# Designing a minibinder for a Streptomyces HD domain-containing protein

Target sequence: MRGTAREPPPDVHAVLDGDSLLLFRGAGNGARTPSDRHMGVEGAQPLEEGTGRGGGGETRTGTHHSPPHPTPTARRSPDPMPSTPLSLPEVETLARTAHATQKDKAGRPYTEHLQAVAAGVTARGGDEDQIAAAWLHDAVEDDALTETWLTEAPLTARTKAIVLALTKRGGETPETYATRILDTPGALLVKQSDLAHNADPARLAVLDEPTRTRLTRKYAHMRNLLGLPDEPAAEEATENN

Starting binder: MYISLKEFVEEFEDYFDDKDIPKYYKKLIEEAKKEGFDVSLDTPMSKEAYLFLRRFVKRNYPRVR

Modelled complex:
């Protein structure tokens, strides 16, 4: 449930600048313009998030609870990217923006996979961090966001940890990858939903037979490494029918 | 981190249909050459060639799944 979502969240939106995603607060908030990162430079910094030192110590005061004085605290930190974690609708928008041009092999928008994984996490009783991680689970893997961006993003530490755990590293064995998932609280449920969607027989059926056989074996192997039960969908018992 | 093109295709297996592997080898060699890199199936490539090809694959090939 949304607990205390009584006011609309900050108006945050995302713009893809080449391979980098830039976040802005809404127009009336002095949102930073896209930084001057040049196209084609991965990890090129800086995001100008820290450049806007204007001085308005944006005193973050809840009303009334015991409002500390926003007084003379001369914290000169620049106005960073949004400091409150993105809401789930904002995370969905971020993921759809980051993957906007990506398609799967059947030509369908890749965001359909992300939506299905997020829905599967919800159906499995996942919390908001797990649902957010489901939307973002391929973002670093597919270079839709950089790892540095994710680390600095306005997401909870739990969401970030899950996304990073699900991101394969170069040269990594399936066993090492599976161990990291098992060792990261919350990641297994997201991976389970990911595997279920990847192994959907209708999605595998559009592939040529050798590719479908290889991926079916890959998903079964990962499920075994993670201690997940076999998915009974379309799995014919071995023999021809 | 320097690997052969064969090892590269294995690492990025989610982007390649098995029936088209020879065409992928040919295309990746051609694209690397356009950027000034010589890559081959069995000889390790430079890190720069690897990073170029990784980016090329992720930008141009949909995941197979």
């Amino acid at each position: 449930m949304r607990g205390t979502a009584r006011e609309p969240p900050p108006d945050v939106h995302a713009v893809l600048d080449g391979d980098s995603l830039l976040l802005f607060r809404g127009a009336g908030n002095g949102a930073r313009t896209p930084s001057d990162r040049h196209m084609g430079v991965e990890g090129a910094q800086p995001l100008e998030e820290g450049t806007g030192r204007g001085g308005g110590g944006e005193t973050r005061t809840g009303t009334h609870h015991s409002p500390p004085h926003p007084t003379p605290t001369a914290r000169r930190s620049p106005d960073p990217m949004p400091s409150t974690p993105l809401s789930l609708p904002e995370v969905e928008t971020l993921a759809r923006t980051a993957h906007a041009t990506q398609k799967d092999k059947a030509g369908r928008p890749y965001t359909e996979h992300l939506q299905a994984v997020a829905a599967g996490v919800t159906a499995r009783g996942g919390d908001e961090d797990q649902i957010a991680a489901a939307w973002l689970h391929d973002a670093v893997e597919d270079d839709a966001l950089t790892e540095t961006w994710l680390t600095e993003a306005p997401l909870t530490a739990r969401t970030k940890a899950i996304v990073l755990a699900l991101t394969k590293r170069g040269g990594e064995t399936p066993e090492t990858y599976a161990t990291r998932i098992l060792d990261t609280p919350g990641a297994l449920l997201v991976k389970q939903s990911d595997l279920a969607h990847n192994a959907d027989p209708a999605r595998l059926a559009v592939l040529d037979e050798p590719t479908r056989t290889r991926l079916t074996r890959k998903y079964a192997h990962m499920r075994n490494l993670l201690g997940l039960p076999d998915e009974p969908a379309a799995e014919e018992a071995t023999e021809n029918n | 981190m320097y690997i052969s093109l064969k090892e590269f295709v294995e690492e990025f297996e989610d982007y390649f249909d098995d029936k088209d592997i020879p065409k992928y080898y040919k295309k990746l060699i051609e694209e690397a050459k356009k950027e000034g890199f010589d890559v081959s199936l069995d000889t390790p490539m430079s890190k720069e060639a690897y990073l170029f090809l990784r980016r090329f694959v992720k930008r141009n090939y949909p995941r197979v799944r």

All structures and effects on binding described here are computed, not measured in a laboratory.

## The binder's loops and helices

What do Tyr15Phe, Phe16Leu and Arg54Tyr do to the starting binder, our first reference? Tyr15 hydrogen-bonds to target Asp142, Phe16's backbone to target Arg214, and Arg54 forms a salt bridge with target Asp143.

Prediction: Binding weakens, and no reliable pose emerges. Losing both a hydroxyl and a positive charge beside target acids may be responsible.

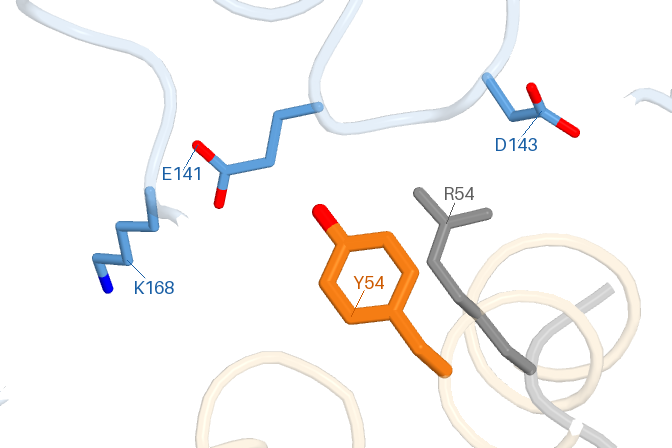
Arg54Tyr near target Glu141, Asp143 and Lys168, with the old side chain gray, the new one orange and target residues blue. Throughout, dashed lines are the polar contacts of just the one model drawn; some don't hold up in repeat predictions, and the text doesn't count them.

How do Glu11Leu and Arg65Glu fare? Glu11, in helix 1, grazes target Gly170 and Gly171, while the terminal Arg65 hydrogen-bonds to target Asn198.

Prediction: The effect is strongly negative, leaving the pose uncertain. Reversing the tail's terminal charge could contribute, but neither edit is isolated.

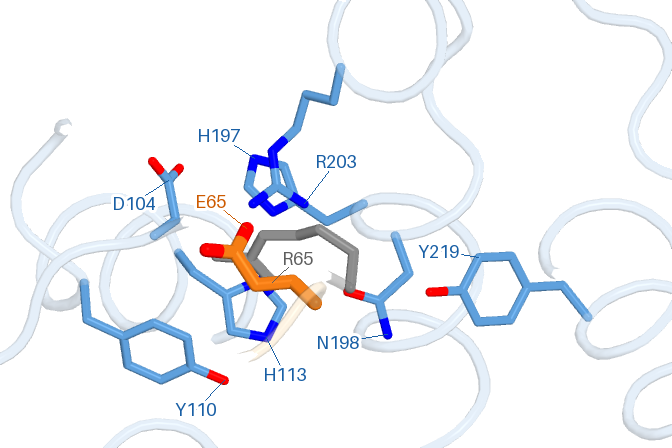
Arg65Glu, overlaid on the reference pose, near target Asn198 and Arg203.

What about Phe12Tyr with Arg65Ile? Phe12 has no lasting target contact, and Arg65 bonds to target Asn198.

Prediction: The pair is neutral. Tyr12 stays uninvolved, while Ile65 rests against target Asn198, Arg203 and Leu207, so packing may replace the hydrogen bond.

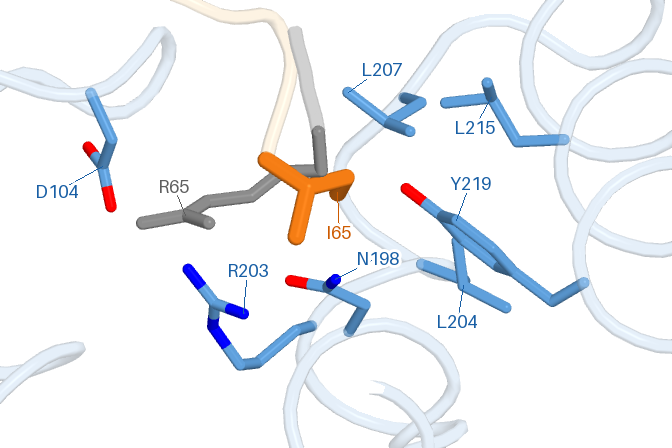
Arg65Ile beside target Asn198, Arg203 and Leu207.

What follows from Glu11Arg, Glu13Ile and Arg59Val? Glu11 brushes the target glycines, Glu13 forms salt bridges with target Arg214 and Lys218, and Arg59 has no stable contact.

Prediction: These edits are deleterious. Arg11 and Val59 add no contacts, and Ile13 merely packs against target Arg214. Binder Asp14 gains a bridge to that arginine, apparently too little to replace the lost acid.

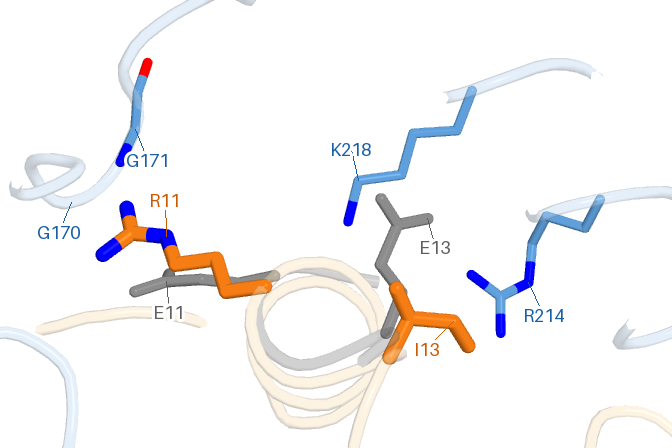
Glu13Ile and Glu11Arg with target Gly170, Gly171, Arg214 and Lys218.

## Around target Asp142 and Lys218

How does a candidate with Asp14Glu, Lys58His and Arg63Val compare? Asp14 pairs with target Lys218, and Lys58 bonds to target Glu141's backbone. Arg63 bridges target Asp138 and Asp142, touches Tyr110 and bonds to Lys105 through the backbone.

Prediction: Binding is about unchanged. In a shifted pose, Glu14 adds a bond to target Tyr219, and His58 bonds to target Asp142 and Asp143. Val63 loses the salt bridges, but binder Arg65 reaches target Asp138, perhaps compensating.

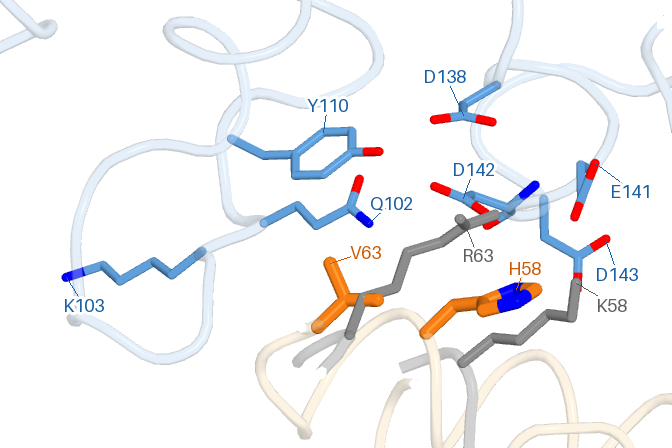
Arg63Val and Lys58His near target Tyr110, Asp138, Asp142 and Asp143.

What happens with Asp18Glu and Arg63Gly? Asp18 sits against target Pro210 and Thr211 and bridges Arg214, while Arg63 engages target Asp138 and Asp142.

Prediction: Binding weakens greatly, with no dependable pose. Glycine removes the side chain and may loosen the tail, while glutamate may fit Asp18's site poorly.

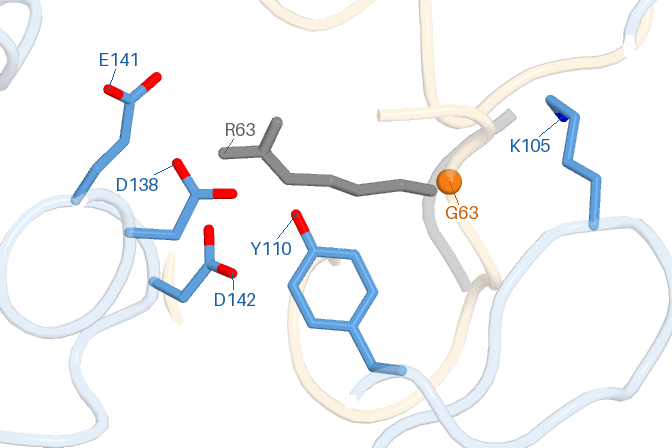
Arg63Gly near target Tyr110, Asp138 and Asp142.

What do Asp14Glu and Val64Ile change? Asp14 bridges target Lys218, and Val64 nestles among target Lys105, Leu207 and Leu215.

Prediction: The effect is neutral. Glu14 trades its salt bridge for packing and a bond to target Tyr219, and Ile64 additionally reaches target Thr211. Both sites seem to accommodate an extra carbon.

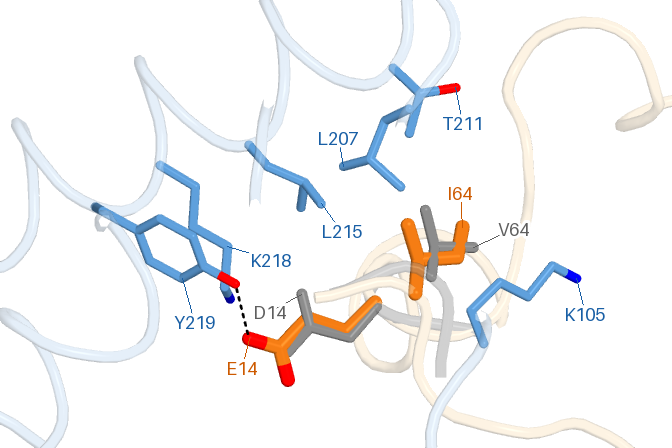
Val64Ile and Asp14Glu near target Leu207, Thr211, Lys218 and Tyr219, with the old binder overlaid on the new pose.

How do Asp14Tyr, Arg54His and Arg55Tyr fare? Asp14 pairs with target Lys218 and Arg54 with target Asp143, while Arg55 makes no persistent contact.

Prediction: They are strongly deleterious, and the binder cannot be placed with confidence. Replacing two charged partners with rings probably sacrifices both salt bridges.

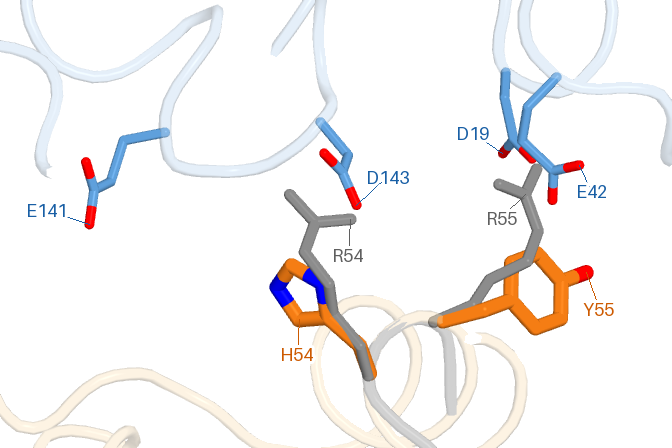
Arg55Tyr and Arg54His, overlaid on the reference pose, near target Glu141 and Asp143.

What about Glu11Pro with Arg63Lys? Glu11 skims target Gly170 and Gly171, and Arg63 bridges target Asp138 and Asp142.

Prediction: The effect is negative. Lys63 keeps both bridges and adds a bond to target Tyr110, while Pro11 grazes target Lys168. These contacts do not explain the loss, though proline may distort helix 1.

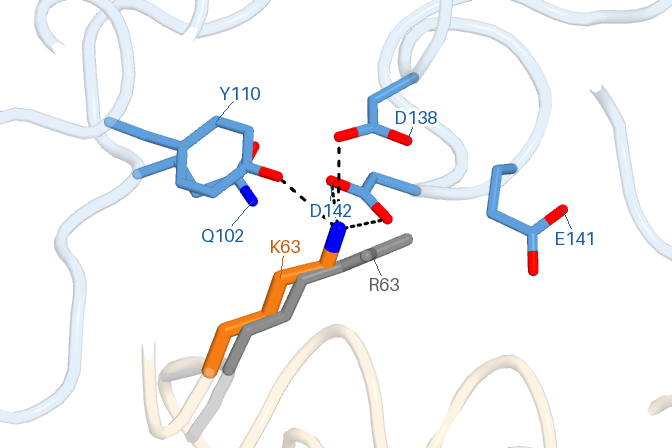
Arg63Lys with target Tyr110, Asp138 and Asp142.

## The acidic loop and the tail

What results from Glu11Ser, Glu13Trp and Arg55Gln? Glu11 and Arg55 have little or no target contact, whereas Glu13 pairs with target Arg214 and Lys218.

Prediction: Binding weakens, and the pose is unresolved. Like isoleucine, tryptophan at 13 cannot offer these basic residues a negative charge, a plausible cause.

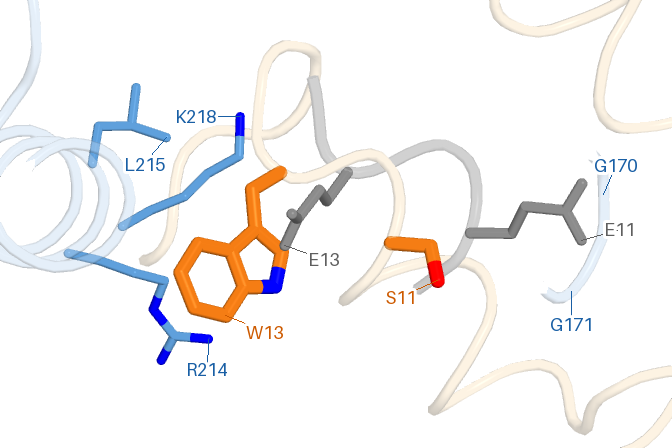
Glu13Trp and Glu11Ser near target Gly170, Gly171, Arg214 and Lys218.

How do Arg55Lys, Pro62Lys and Arg63Asn compare? Arg55 has no regular partner, Pro62 lies against target Asp104 and Lys105, and Arg63 bridges target Asp138 and Asp142.

Prediction: The candidate is neutral. Lys62 only brushes target Thr101, and Asn63 hydrogen-bonds to target Asp142. The pose shifts, and new contacts, including binder Asp14 with target Lys105, may offset the losses.

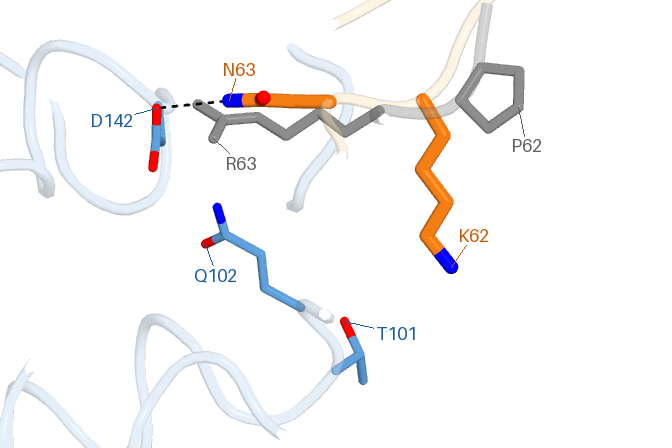
Arg63Asn and Pro62Lys near target Thr101, Gln102 and Asp142, with the old binder overlaid on the new pose.

What do Glu11Arg, Asp17Gly and Val64Ala do? Glu11 grazes the target glycines, Asp17 bridges target Lys105, and Val64 packs against target Lys105, Leu207 and Leu215.

Prediction: The effect is strongly negative, without a trustworthy pose. Losing a salt bridge and shrinking a hydrophobic contact could both matter.

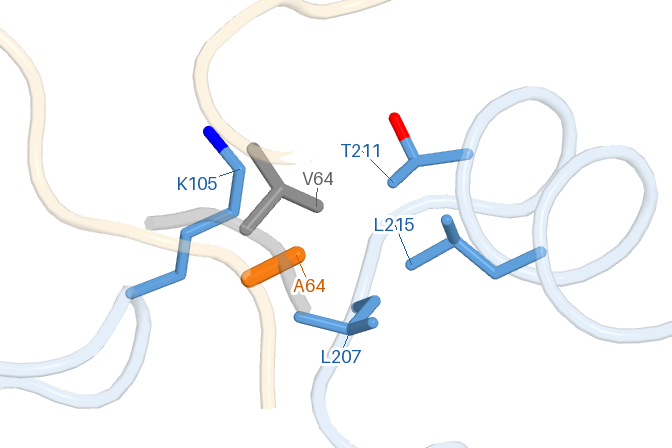
Val64Ala among target Lys105, Leu207, Thr211 and Leu215.

What about Asp14Leu, Tyr15Ile and Phe16Ile? The original loop residues bond to target Lys218, Asp142 and Arg214, respectively.

Prediction: Binding weakens sharply, and no convincing pose appears. These aliphatic side chains cannot supply the lost polar contacts and may reshape the loop.

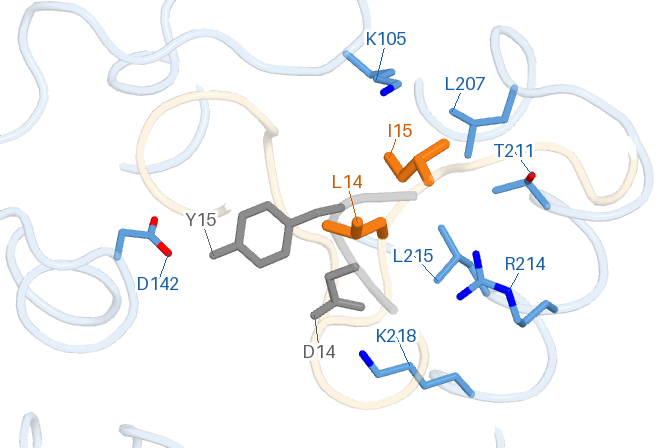
Asp14Leu and Tyr15Ile, overlaid on the reference pose, near target Asp142, Arg214 and Lys218.

What happens with Glu13Asp, Arg63Lys and Val64Ile? Glu13 bridges target Arg214 and Lys218, Arg63 bridges target Asp138 and Asp142, and Val64 touches target Lys105, Leu207 and Leu215.

Prediction: Binding strengthens greatly, and this candidate becomes the reference. Asp13 and Lys63 preserve the salt bridges, Lys63 adds a bond to target Tyr110, and Ile64 packs only against target Leu207. The shorter acid may seat the loop better, since both tail edits appeared earlier without a gain, but no candidate isolates it.

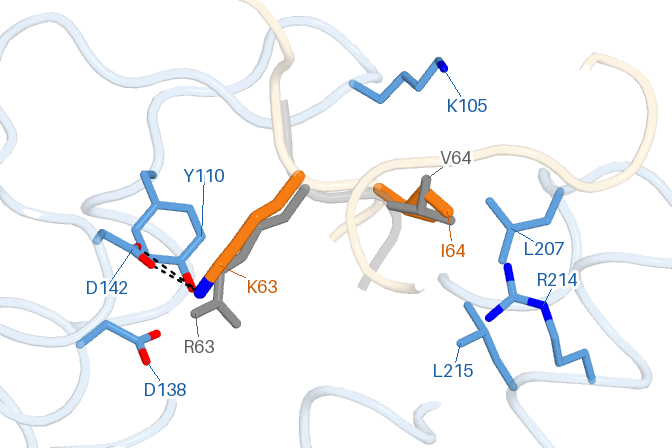
Arg63Lys and Val64Ile with target Tyr110, Asp138, Asp142 and Leu207.

## Around target Lys105 and Asp208

How do Glu11Ile, Lys19Ser and Tyr24Ile affect the new reference? Glu11 lies at the interface's edge, Lys19 touches target Asp208, and Tyr24, in helix 2, hydrogen-bonds to target Lys105.

Prediction: They are strongly deleterious. Ser19 bonds to target Asp208, but Ile24 loses contact, and binder Asp18 loses a bond to target Thr211. Reduced support for target Lys105 and a lost positive charge near Asp208 may both contribute.

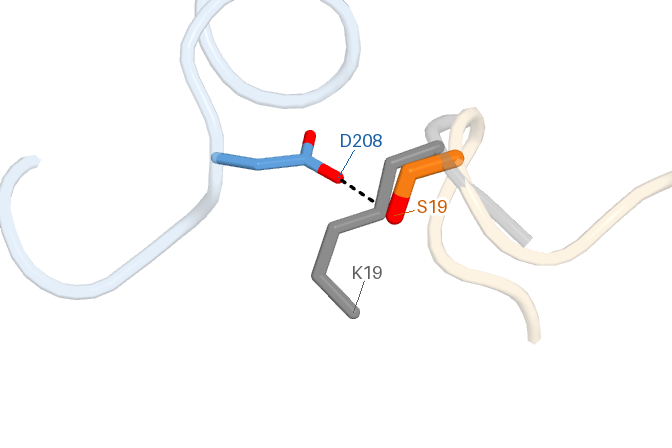
Lys19Ser beside target Asp208.

What follows from Pro62Asn and Arg65Ile? Pro62 rests on target Asp104 and Lys105. Arg65 now contacts target Asn198, Tyr219 and the likewise positive Arg203.

Prediction: The pair is beneficial and becomes the reference. Asn62 additionally reaches target Lys103, while Ile65 packs against target Asn198, Leu207 and Tyr219 and bonds through its backbone to Arg203. Relief of charge repulsion may help, although Arg65Ile was part of a neutral candidate earlier, so Asn62 or the changed context may matter.

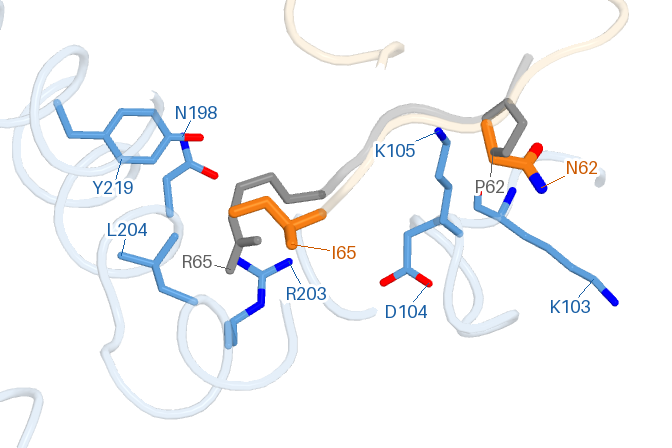
Arg65Ile and Pro62Asn near target Lys103, Asn198, Arg203 and Tyr219.

What do Phe16Val and Asp18Glu change? Phe16's backbone bonds to target Arg214, while Asp18 bonds to target Thr211 and both bridges and packs against Arg214.

Prediction: Binding weakens. The pose shifts, with Val16 retaining its backbone bond. Glu18 keeps the salt bridge but loses the side-chain bond to target Thr211 and the packing on Arg214, suggesting it is too long.

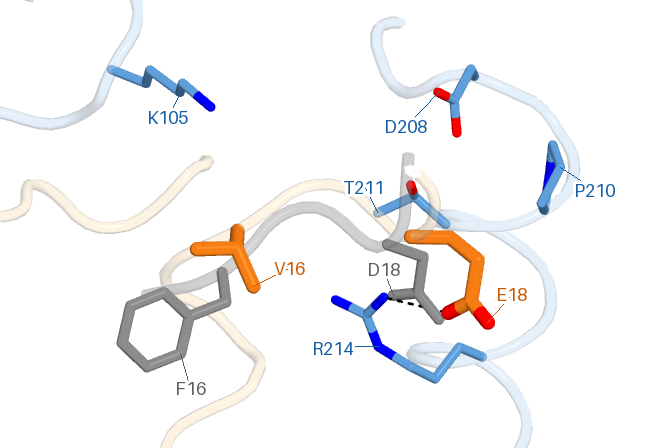
Asp18Glu and Phe16Val near target Pro210, Thr211 and Arg214.

How do Asp18Glu, Lys23Glu and Asn62Tyr fare? Asp18 engages target Pro210, Thr211 and Arg214, Lys23 has no lasting contact, and Asn62 touches target Lys103, Asp104 and Lys105.

Prediction: The effect is negative. The pose shifts, Glu18 loses the same contacts, and Tyr62 no longer reaches target Lys103. The recurring pattern implicates Glu18 without isolating it.

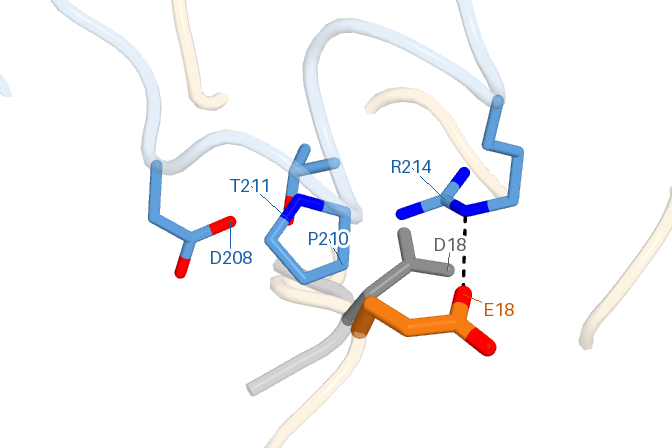
Asp18Glu with target Asp208, Pro210, Thr211 and Arg214.

## What this target wants

The best design carries Glu13Asp, Pro62Asn, Arg63Lys, Val64Ile and Arg65Ile. It has a confidently modelled interface and is predicted to bind far better than the start.

Final binder: MYISLKEFVEEFDDYFDDKDIPKYYKKLIEEAKKEGFDVSLDTPMSKEAYLFLRRFVKRNYNKII

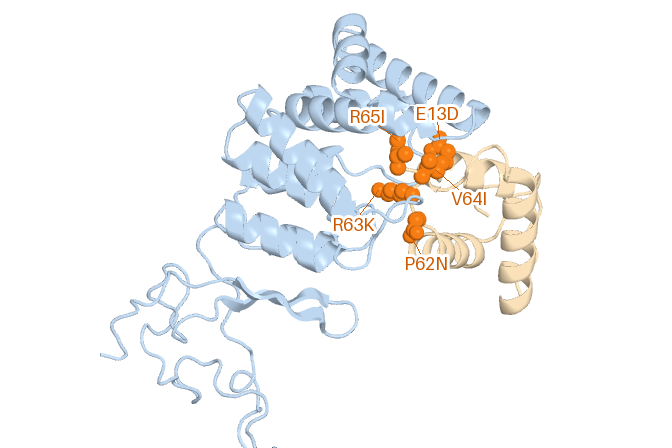
The final complex, with the target pale blue, the binder pale orange and changed side chains as orange spheres.

The predictions favor an acidic binder loop: Asp13, an acid at 14 and Asp18 facing target Arg214 and Lys218, with Asp17 and nearby Tyr24 holding target Lys105. Binder Arg54, Lys58 and Lys63 complement the target's acidic patch of Asp138, Asp142 and Asp143, although shifted poses tolerate valine or asparagine at 63. In the tail, the favored combination is Asn62 beside target Lys103 and isoleucines at 64 and 65 against target Leu207.

Because edits came in groups, the cautions are tentative. The predictions disfavor hydrophobic replacements at 13 and 14, glutamate at 18 or 65, rings at 54, and very small residues at 63 or 64. They also favor keeping Tyr15, Phe16, Lys19 and even the peripheral Glu11, since every candidate that changed them is predicted to weaken binding.